User: How can a small protein hold a site that mixes the polar backbone of a β-strand with greasy helix faces and scattered charges? The target is purine-nucleoside phosphorylase.

Target sequence: MKALGASRLLLSNAAGCMNMDWKKGDLMLVDDHINLLPEDPLHGPNDSAKGPHFPDMSEAYTSDLKDKIVQMAAELNVELRRGIYAAVQGPNLETAAEYRMLKSLGADAVGMSTVPEVKVANHIGLPCAAISVLTDMCNPDALEPVDIQDIIATARTSEKALISLTLKFLENTHPS

Starting binder: RPVSLEIPDDIDPAYYNIKLLVMHKPDGIYITLDFKNMFTGKLDATLKSKLDKDGIFRIIERIN

In silico complex, binder last:
């Protein structure tokens, strides 16, 4: 990730949803993350020139950016969930027991991305925020048949909402 | 001032998991959109865009 000279970073990802009170296609603002990836980009040996050896991860996702995104979602009447993103090594989480484990750890969403970029951003002091598009429900107790037309319709709505929210956020960082 | 984004007519966003990246740089605001095909898992396109003076993200690079 080439973030040198940048002052702000906003990311999105696709994630499986483990919160059964939410719906496929919902957007989730990432409040914090659980990193279960086997390699940590900050574990790069002996490269202390890139910043603090132990970066402060207490606000990995910048509060001011999160507050603005919440405000913009409300102005657009876009439902925005908030929760914890777990990063796991791919390609898949396949078993019901694995989903139950992640949920018991406090995760609302699971994916294979984002956390390395956020760790690098925090290492260099770059404010960042992330939004997950919840593309599927990871419900171990209720498996549903795949419906391609439902997948497309859901994606059309959710991707439109993601783009609209992002552009609205940018309007408020570019006052006229 | 409203902000808008160009997406080429040959890309239907409903067929993709979209990964976006917004970066505020000293020379402007950039957005990168990765279009990962939801059915094949392949990255079919990347659009890099920059915000112009009229509030429109114009494509400055496309990778297929």
């Amino acid at each position: 990730m080439k973030a040198l000279g940048a002052s702000r970073l906003l990311l999105s990802n696709a994630a499986g949803c483990m919160n059964m009170d939410w719906k496929k296609g919902d957007l989730m603002l990432v409040d914090d993350h659980i990193n279960l990836l086997p390699e940590d980009p900050l574990h790069g040996p002996n490269d202390s020139a890139k910043g603090p050896h132990f970066p402060d991860m207490s606000e990995a996702y910048t509060s001011d950016l999160k507050d603005k995104i919440v405000q913009m979602a409300a102005e657009l009447n876009v439902e925005l969930r908030r929760g914890i993103y777990a990063a796991v090594q791919g390609p898949n989480l396949e078993t019901a027991a694995e989903y139950r484990m992640l949920k018991s750890l406090g995760a609302d969403a699971v994916g294979m991305s984002t956390v390395p970029e956020v760790k690098v951003a925090n290492h260099i002091g770059l404010p960042c925020a992330a939004i997950s598009v919840l593309t599927d429900m990871c419900n171990p107790d209720a498996l549903e048949p795949v419906d391609i037309q439902d997948i497309i319709a859901t994606a059309r709505t959710s991707e439109k909402a993601l783009i609209s929210l992002t552009l609205k956020f940018l309007e408020n960082t570019h006052p006229s | 001032r409203p902000v808008s984004l160009e997406i080429p007519d040959d890309i239907d966003p409903a067929y993709y998991n979209i990964k976006l990246l917004v970066m505020h740089k000293p020379d402007g605001i950039y957005i990168t959109l990765d279009f990962k095909n939801m059915f094949t898992g392949k990255l079919d396109a990347t659009l890099k865009s920059k915000l112009d003076k009229d509030g429109i993200f114009r494509i400055i690079e496309r990778i297929n």

Model: It has to satisfy the polar groups it buries while fitting the nonpolar surface. The structures and outcomes here are all computed, not measured. Each variant is compared with the template, the best design so far. Edits always name binder residues.

User: Binder His24 hydrogen-bonds to target Ser7, Arg8 and Thr173, while Ile31 grazes Thr166. What does p.His24Ile/p.Ile31Gln do?

Model: Predicted affinity is far lower, and no reliable pose emerges. Removing a polar side chain at 24 or introducing one at 31 could be responsible.

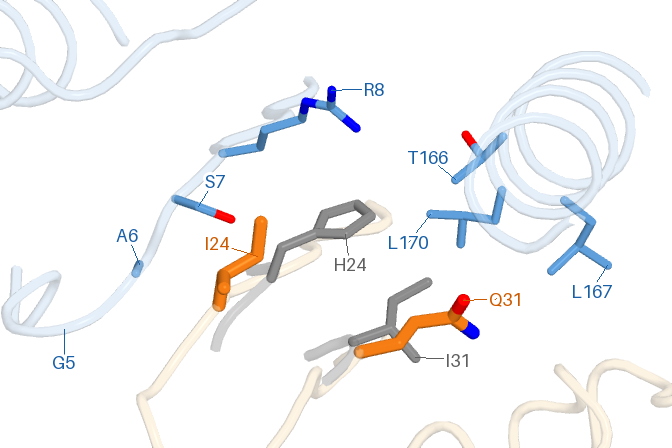
The p.His24Ile/p.Ile31Gln variant overlaid on the earlier pose near target Ser7, Arg8 and Thr166, with old side chains gray, new ones orange and target residues blue. The close-ups each come from a single predicted structure, whose polar contacts are dashed; the text counts only contacts that most of the models share.

User: And p.Ala14Glu/p.Ile29Tyr? Binder Ala14 rests on target Arg156, and Ile29 skims Leu170 and His174.

Model: The modelled interface deteriorates sharply. Tyr29 hydrogen-bonds to the target's Thr173 backbone and Glu14 pairs with Arg156, but binder Asp12 loses its salt bridge to that arginine. The new acid may merely displace the old one.

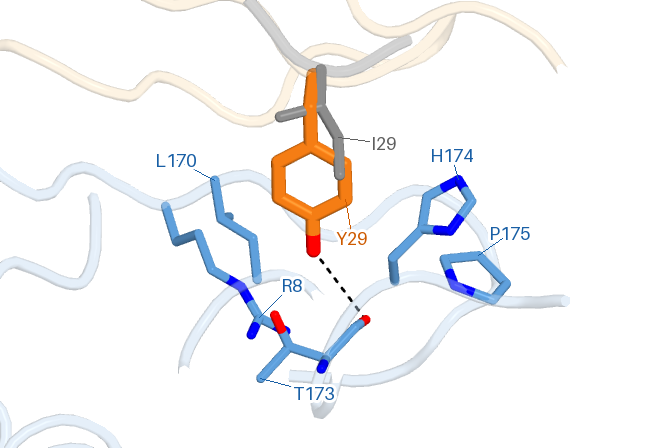
The p.Ile29Tyr edit beside target Leu170, Thr173 and His174.

User: In the binder's first strand, Leu20 contacts target Leu10, Ser12, Leu162 and Thr166, and Leu21 contacts Leu9 and Leu11. What about p.Leu20Gln/p.Leu21Tyr?

Model: This is predicted to impair binding severely. Gln20 bonds with target Arg8 and pairs with Leu10 instead of Ser12, while Tyr21 meets Leu9 and Leu126. The strand appears to slip, perhaps because polar groups suit this leucine-rich surface poorly.

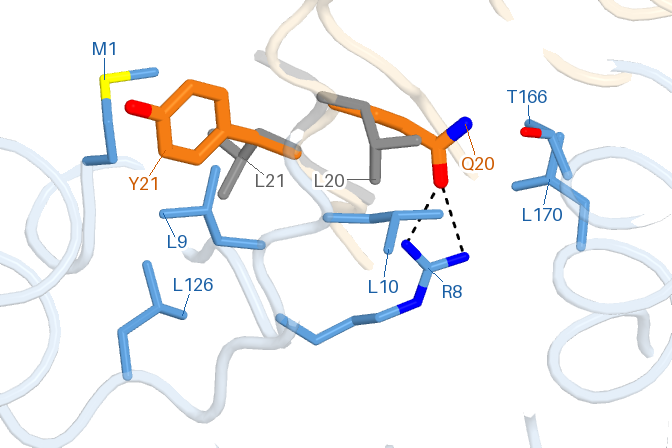
The p.Leu20Gln/p.Leu21Tyr edits near target Arg8, Leu9 and Leu10, with the old binder overlaid on the new pose.

User: In a binder loop, Met38 covers target Ile151 and Ala155, and Phe39 covers Ile148 and Ile152. How does p.Met38Tyr/p.Phe39Trp fare?

Model: It is expected to hurt badly. Tyr38 keeps only Ala155, and Trp39 trades its partners for Ile151. The larger rings probably fit this helix face less closely.

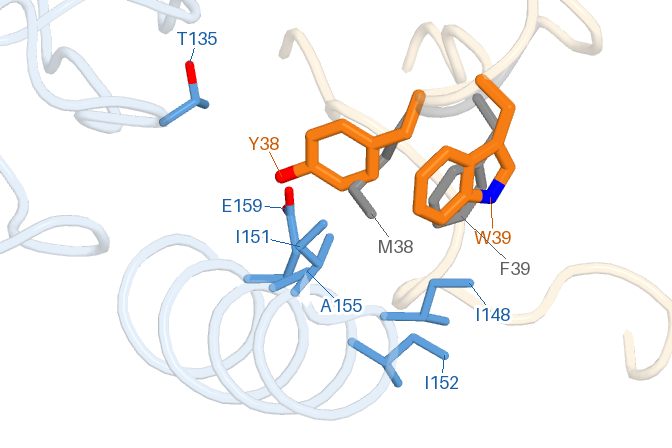
The p.Met38Tyr/p.Phe39Trp edits against target Ile148, Ile151, Ile152 and Ala155.

User: What of p.Ala14Ser/p.Met38Phe, at the binder positions facing target Arg156 and the Ile151–Ala155 patch?

Model: Predicted affinity is lower. Both new side chains keep their partners, but binder Asp12 again loses its salt bridge, which may account for the decline.

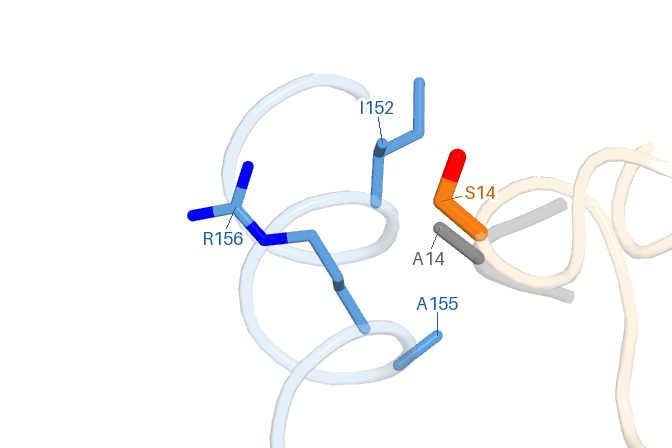
The p.Ala14Ser edit near target Ile152, Ala155 and Arg156.

User: Binder Pro13 hardly reaches target Glu159. Ile18 lies against that glutamate and makes backbone hydrogen bonds to it and target Ser12. What happens with p.Pro13Leu/p.Ile18Thr?

Model: The modelled interface improves, and this becomes the template. Leu13 settles on target Glu159 and Ile163, Thr18 adds a side-chain hydrogen bond to Glu159, and binder Ala14 reaches Ile152. Extra nonpolar cover and a hydroxyl beside the carboxylate could both contribute.

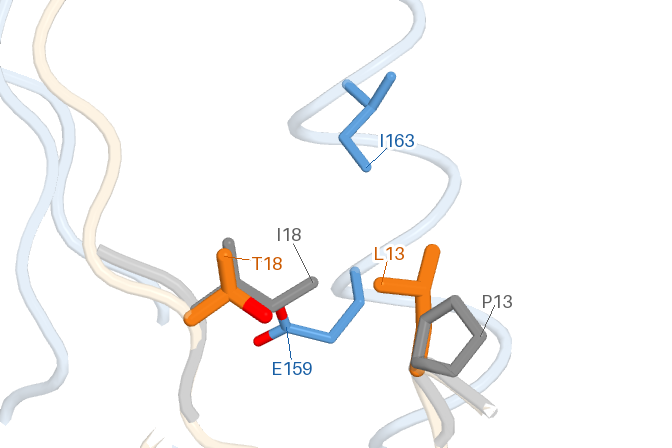
The p.Pro13Leu/p.Ile18Thr edits beside target Glu159 and Ile163.

User: Binder Val3 touches and hydrogen-bonds to target Glu171, and Leu21 still lies on Leu9 and Leu11. What about p.Val3Ala/p.Leu21Tyr?

Model: Predicted affinity falls steeply. Ala3 contacts target Leu167 instead, and Tyr21 keeps only Leu11. Tyrosine may fit this strand poorly, though it has a companion edit both times.

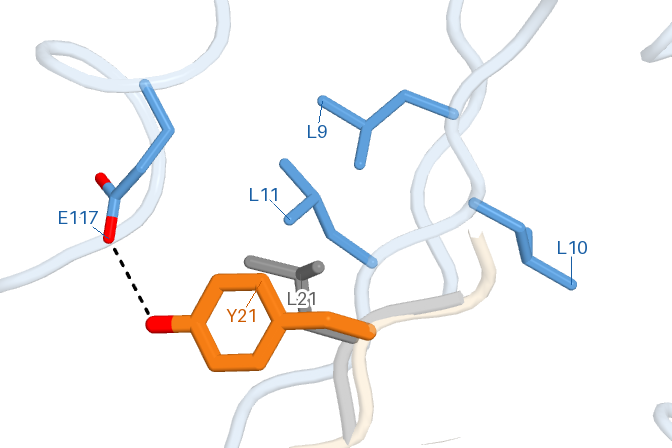
The p.Leu21Tyr edit near target Leu9, Leu11 and Glu117.

User: Consider p.Arg1Asp/p.Phe39Leu. Binder Arg1 brushes target Glu171, and Phe39 now spans Ile148, Ile151 and Ile152.

Model: That is predicted to impair binding. Asp1 meets target Ser176, and Leu39 retains only Ile148. Leucine is greasy but seemingly too small to span the patch.

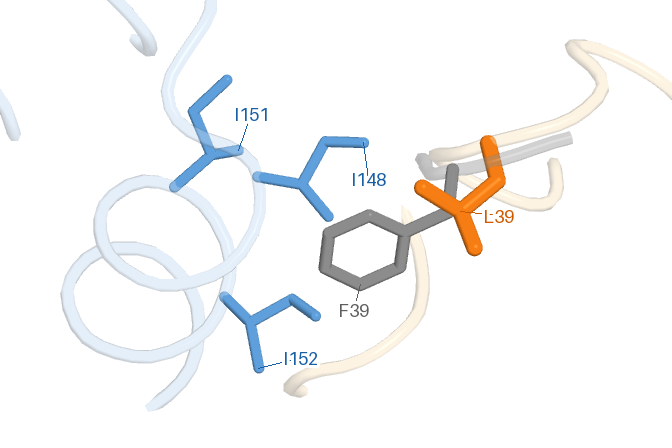
The p.Phe39Leu edit facing target Ile148, Ile151 and Ile152.

User: Binder Ser4 skims target Leu167, and Leu13 covers Glu159 and Ile163. What does p.Ser4Lys/p.Leu13Ala do?

Model: The modelled interface deteriorates greatly. Lys4 stays marginal, while Ala13 no longer reaches target Ile163. This suggests leucine's length matters, although the lysine may share the blame.

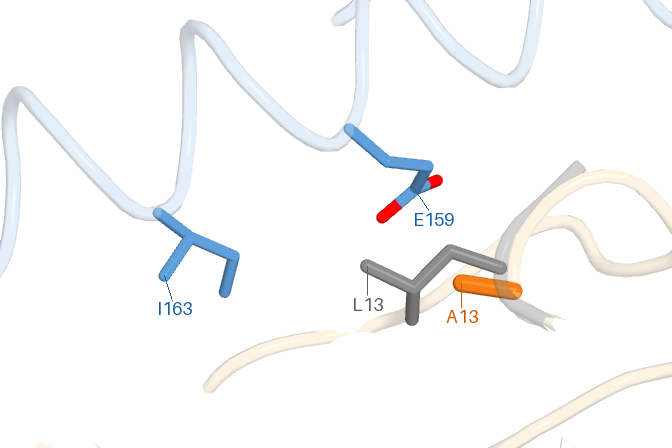
The p.Leu13Ala edit beside target Glu159 and Ile163.

User: And p.Leu5Val/p.Phe39Gln, where binder Leu5 rests on target Leu167 and Phe39 on the isoleucine patch?

Model: Predicted affinity is much lower. Val5 keeps its partner, but Gln39 only grazes target Ile148. A polar amide is probably a poor cover for these hydrocarbon side chains.

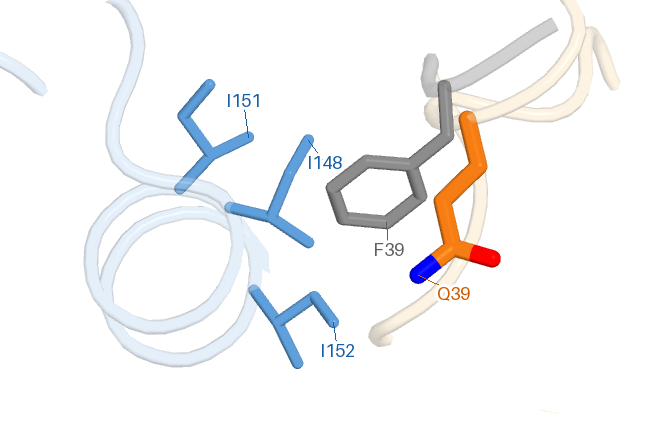
The p.Phe39Gln edit facing target Ile148, Ile151 and Ile152.

User: Binder Leu20 pairs with target Ser12 and touches Thr166, while Leu21 sits on Leu9 and Leu11. How about p.Leu20Phe/p.Leu21His?

Model: The pair is expected to hurt considerably. Phe20 gains target Leu10, Leu11 and Leu162, but His21 loses Leu9, and binder Leu13 leaves Ile163. Added bulk may buy local contact at the expense of fit elsewhere.

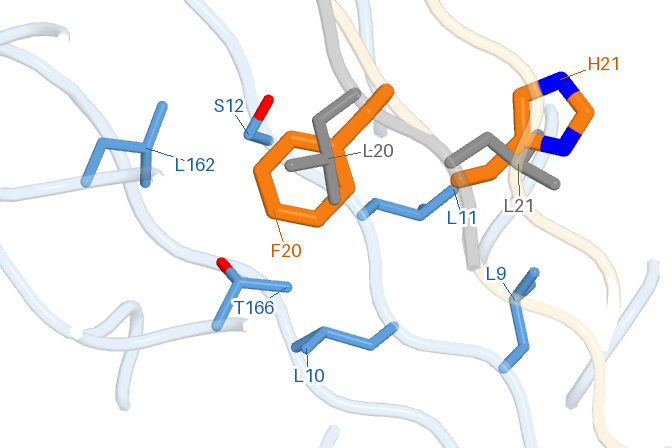
The p.Leu20Phe/p.Leu21His edits among target Leu9, Leu10, Leu11 and Leu162.

User: What about p.Arg1Met/p.His24Asp? Binder Arg1 brushes target Glu171, and His24 pairs through its backbone with Ser7 and Arg8.

Model: Predicted affinity is essentially unchanged, so the template stays. Met1 remains peripheral, and Asp24 keeps the pairing while adding a salt bridge to target Arg8. An exposed ion pair may barely repay the cost of shedding water.

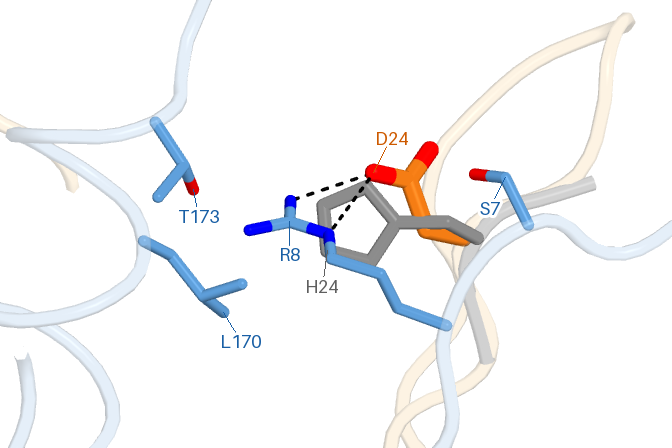
The p.His24Asp edit near target Ser7 and Arg8.

User: Binder Ser4 grazes target Leu167, and Met38 lies across Ile151, Ile152 and Ala155. What comes of p.Ser4Gly/p.Met38Val?

Model: It is predicted to improve binding and is carried forward as the template. Gly4 still scarcely touches the target, Val38 moves onto target Ala14, and the pose shifts. The binder's strand slides by two residues, so Thr18 pairs with target Ser12, Leu20 with Leu10, and Val22 with Ser7 and Arg8. A smaller residue at 38 or a looser backbone at 4 may permit this arrangement.

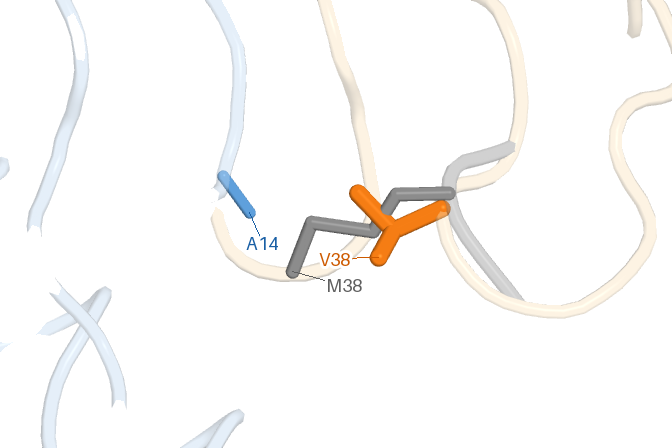
The p.Met38Val edit beside target Ala14, with the old binder overlaid on the new pose.

User: In this pose, binder Pro2 skims target Glu171 and Met23 touches Ala6. What does p.Pro2Lys/p.Met23Ser do?

Model: The modelled interface holds about level, and the template stands. Lys2 leans on target Glu171, Ser23 just reaches Ser7, and binder His24 takes over the Ala6 contact. Some hydrogen bonds to target Ser7 vanish, so gains and losses may cancel.

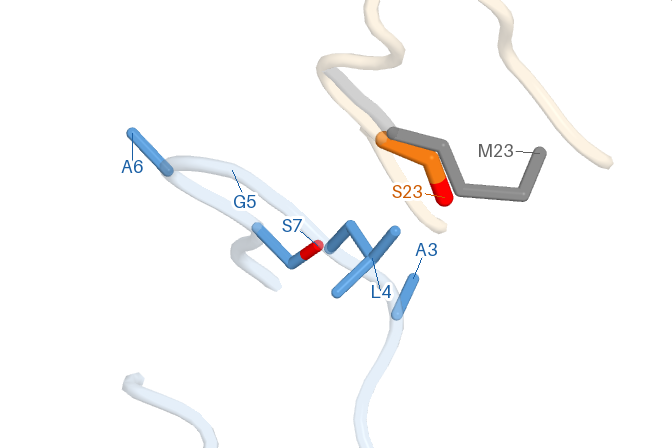
The p.Met23Ser edit near target Ala6 and Ser7.

User: Binder Leu20 now nestles against target Leu10, Phe169 and Leu170, and Phe39 still spans the isoleucines. And p.Leu20Tyr/p.Phe39Tyr?

Model: Predicted affinity is far lower, with no trustworthy pose to inspect. Either hydroxyl could be stranded in nonpolar surroundings, and position 20 may lack room for a ring.

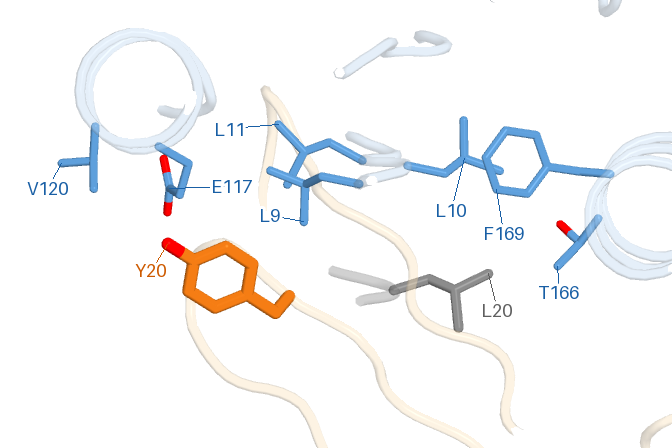
The p.Leu20Tyr edit overlaid on the earlier pose near target Leu10, Thr166 and Phe169.

User: Binder Asn17 touches target Asn13 and hydrogen-bonds to the backbone of target Ala14. With Phe39 on its usual patch, what about p.Asn17Ile/p.Phe39His?

Model: The modelled interface deteriorates markedly. The pose moves, Ile17 meets target Thr135, His39 hardly reaches Ile148, and binder Asp12 loses its salt bridge. Isoleucine cannot make the amide's hydrogen bond, and histidine is probably too small and polar to replace phenylalanine.

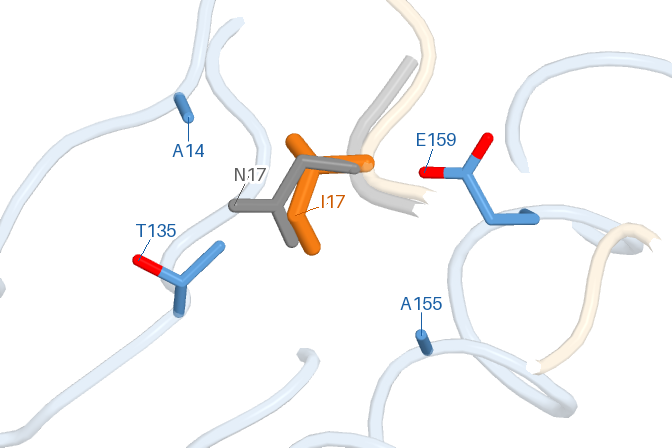
The p.Asn17Ile edit near target Ala14 and Thr135, with the old binder overlaid on the new pose.

User: Binder Asp12 pairs with target Arg156 but sits near the like-charged Glu159, and binder Ala14 also touches Arg156. How does p.Asp12Met/p.Ala14Met fare?

Model: It is predicted to impair binding heavily, and the pose is too uncertain to read. Losing the salt bridge may outweigh any relief from repulsion, or Met14 may crowd the helix.

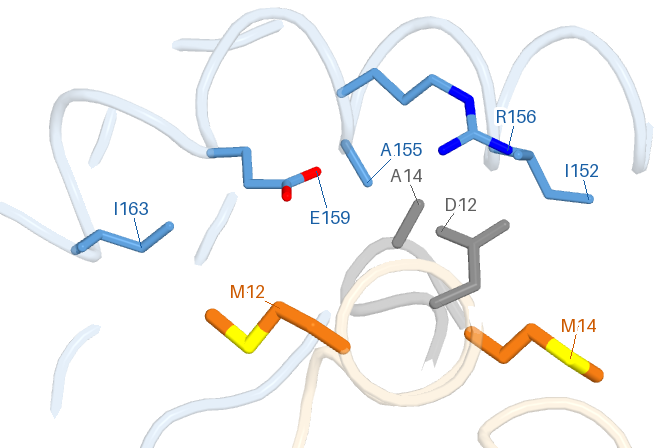
The p.Asp12Met/p.Ala14Met variant overlaid on the earlier pose near target Arg156 and Glu159.

User: What of p.Ile31Val/p.Lys53Ser? Binder Ile31 brushes target Leu170, and Lys53 has no lasting target contact.

Model: Predicted affinity stays about the same, as does the template. Val31 still brushes Leu170 and Ser53 stays clear, so conservative or remote edits seem tolerated here.

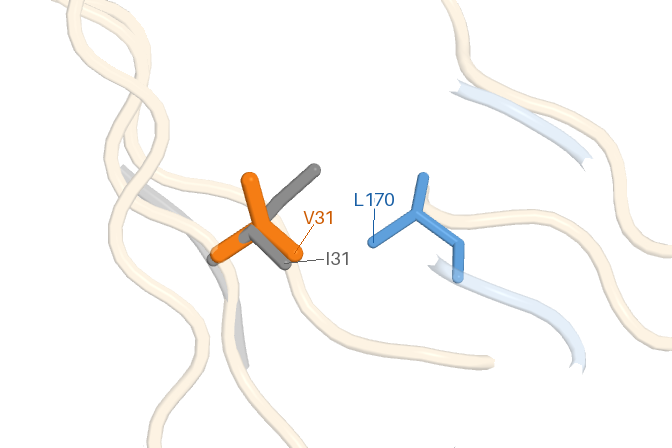
The p.Ile31Val edit beside target Leu170.

User: Binder Asn17 holds target Asn13 and the backbone of target Ala14, and Met23 touches Ala6. What does p.Asn17Gln/p.Met23Leu do?

Model: It is expected to hurt substantially. Leu23 adds target Leu9, but Gln17 touches target Ala14 without the hydrogen bond, and binder Lys36 loses its salt bridge to Glu117. The longer amide may be out of position.

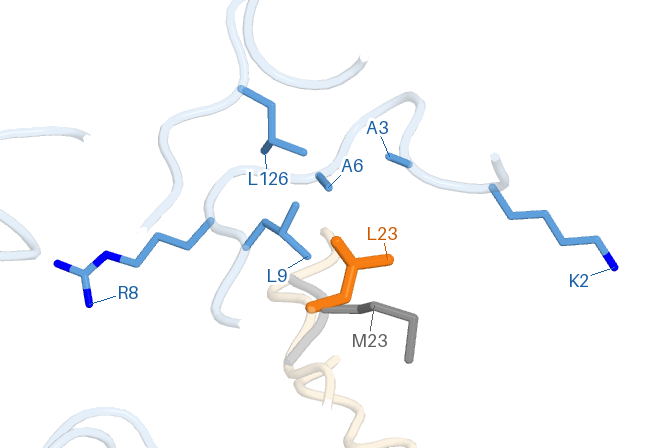
The p.Met23Leu edit near target Ala6 and Leu9, with the old binder overlaid on the new pose.

User: Which design comes out best overall?

Model: The one carrying p.Ser4Gly/p.Pro13Leu/p.Ile18Thr/p.Met38Val. Its predicted affinity is far higher than the starting binder's, and its interface is modelled with confidence.

Final binder: RPVGLEIPDDIDLAYYNTKLLVMHKPDGIYITLDFKNVFTGKLDATLKSKLDKDGIFRIIERIN

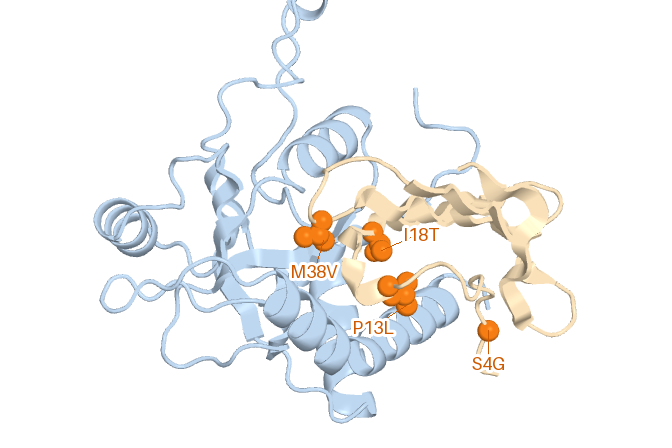
The final complex, with the target pale blue, the binder pale orange and side chains that differ from the start as orange spheres.

User: So what does this target want from a binder?

Model: Every variant combines edits, so individual preferences are inferences. The predictions favor a binder strand, residues 17 to 24, paired backbone to backbone with the target's strand. It carries a short amide at 17, threonine at 18, and leucines at 20 and 21 against the target's leucines.

Along the target's helices, they favor binder Phe39 across Ile148, Ile151 and Ile152, Leu13 reaching Ile163, and Asp12 paired with Arg156, with a small alanine at 14. Compact Val38 and flexible Gly4 accompany the preferred pose, in which binder Lys36 pairs with target Glu117.

They disfavor rings at 20, 21 and 38, polar side chains on the greasy patches, replacements for Phe39 or Asn17, and edits that break the Asp12 salt bridge.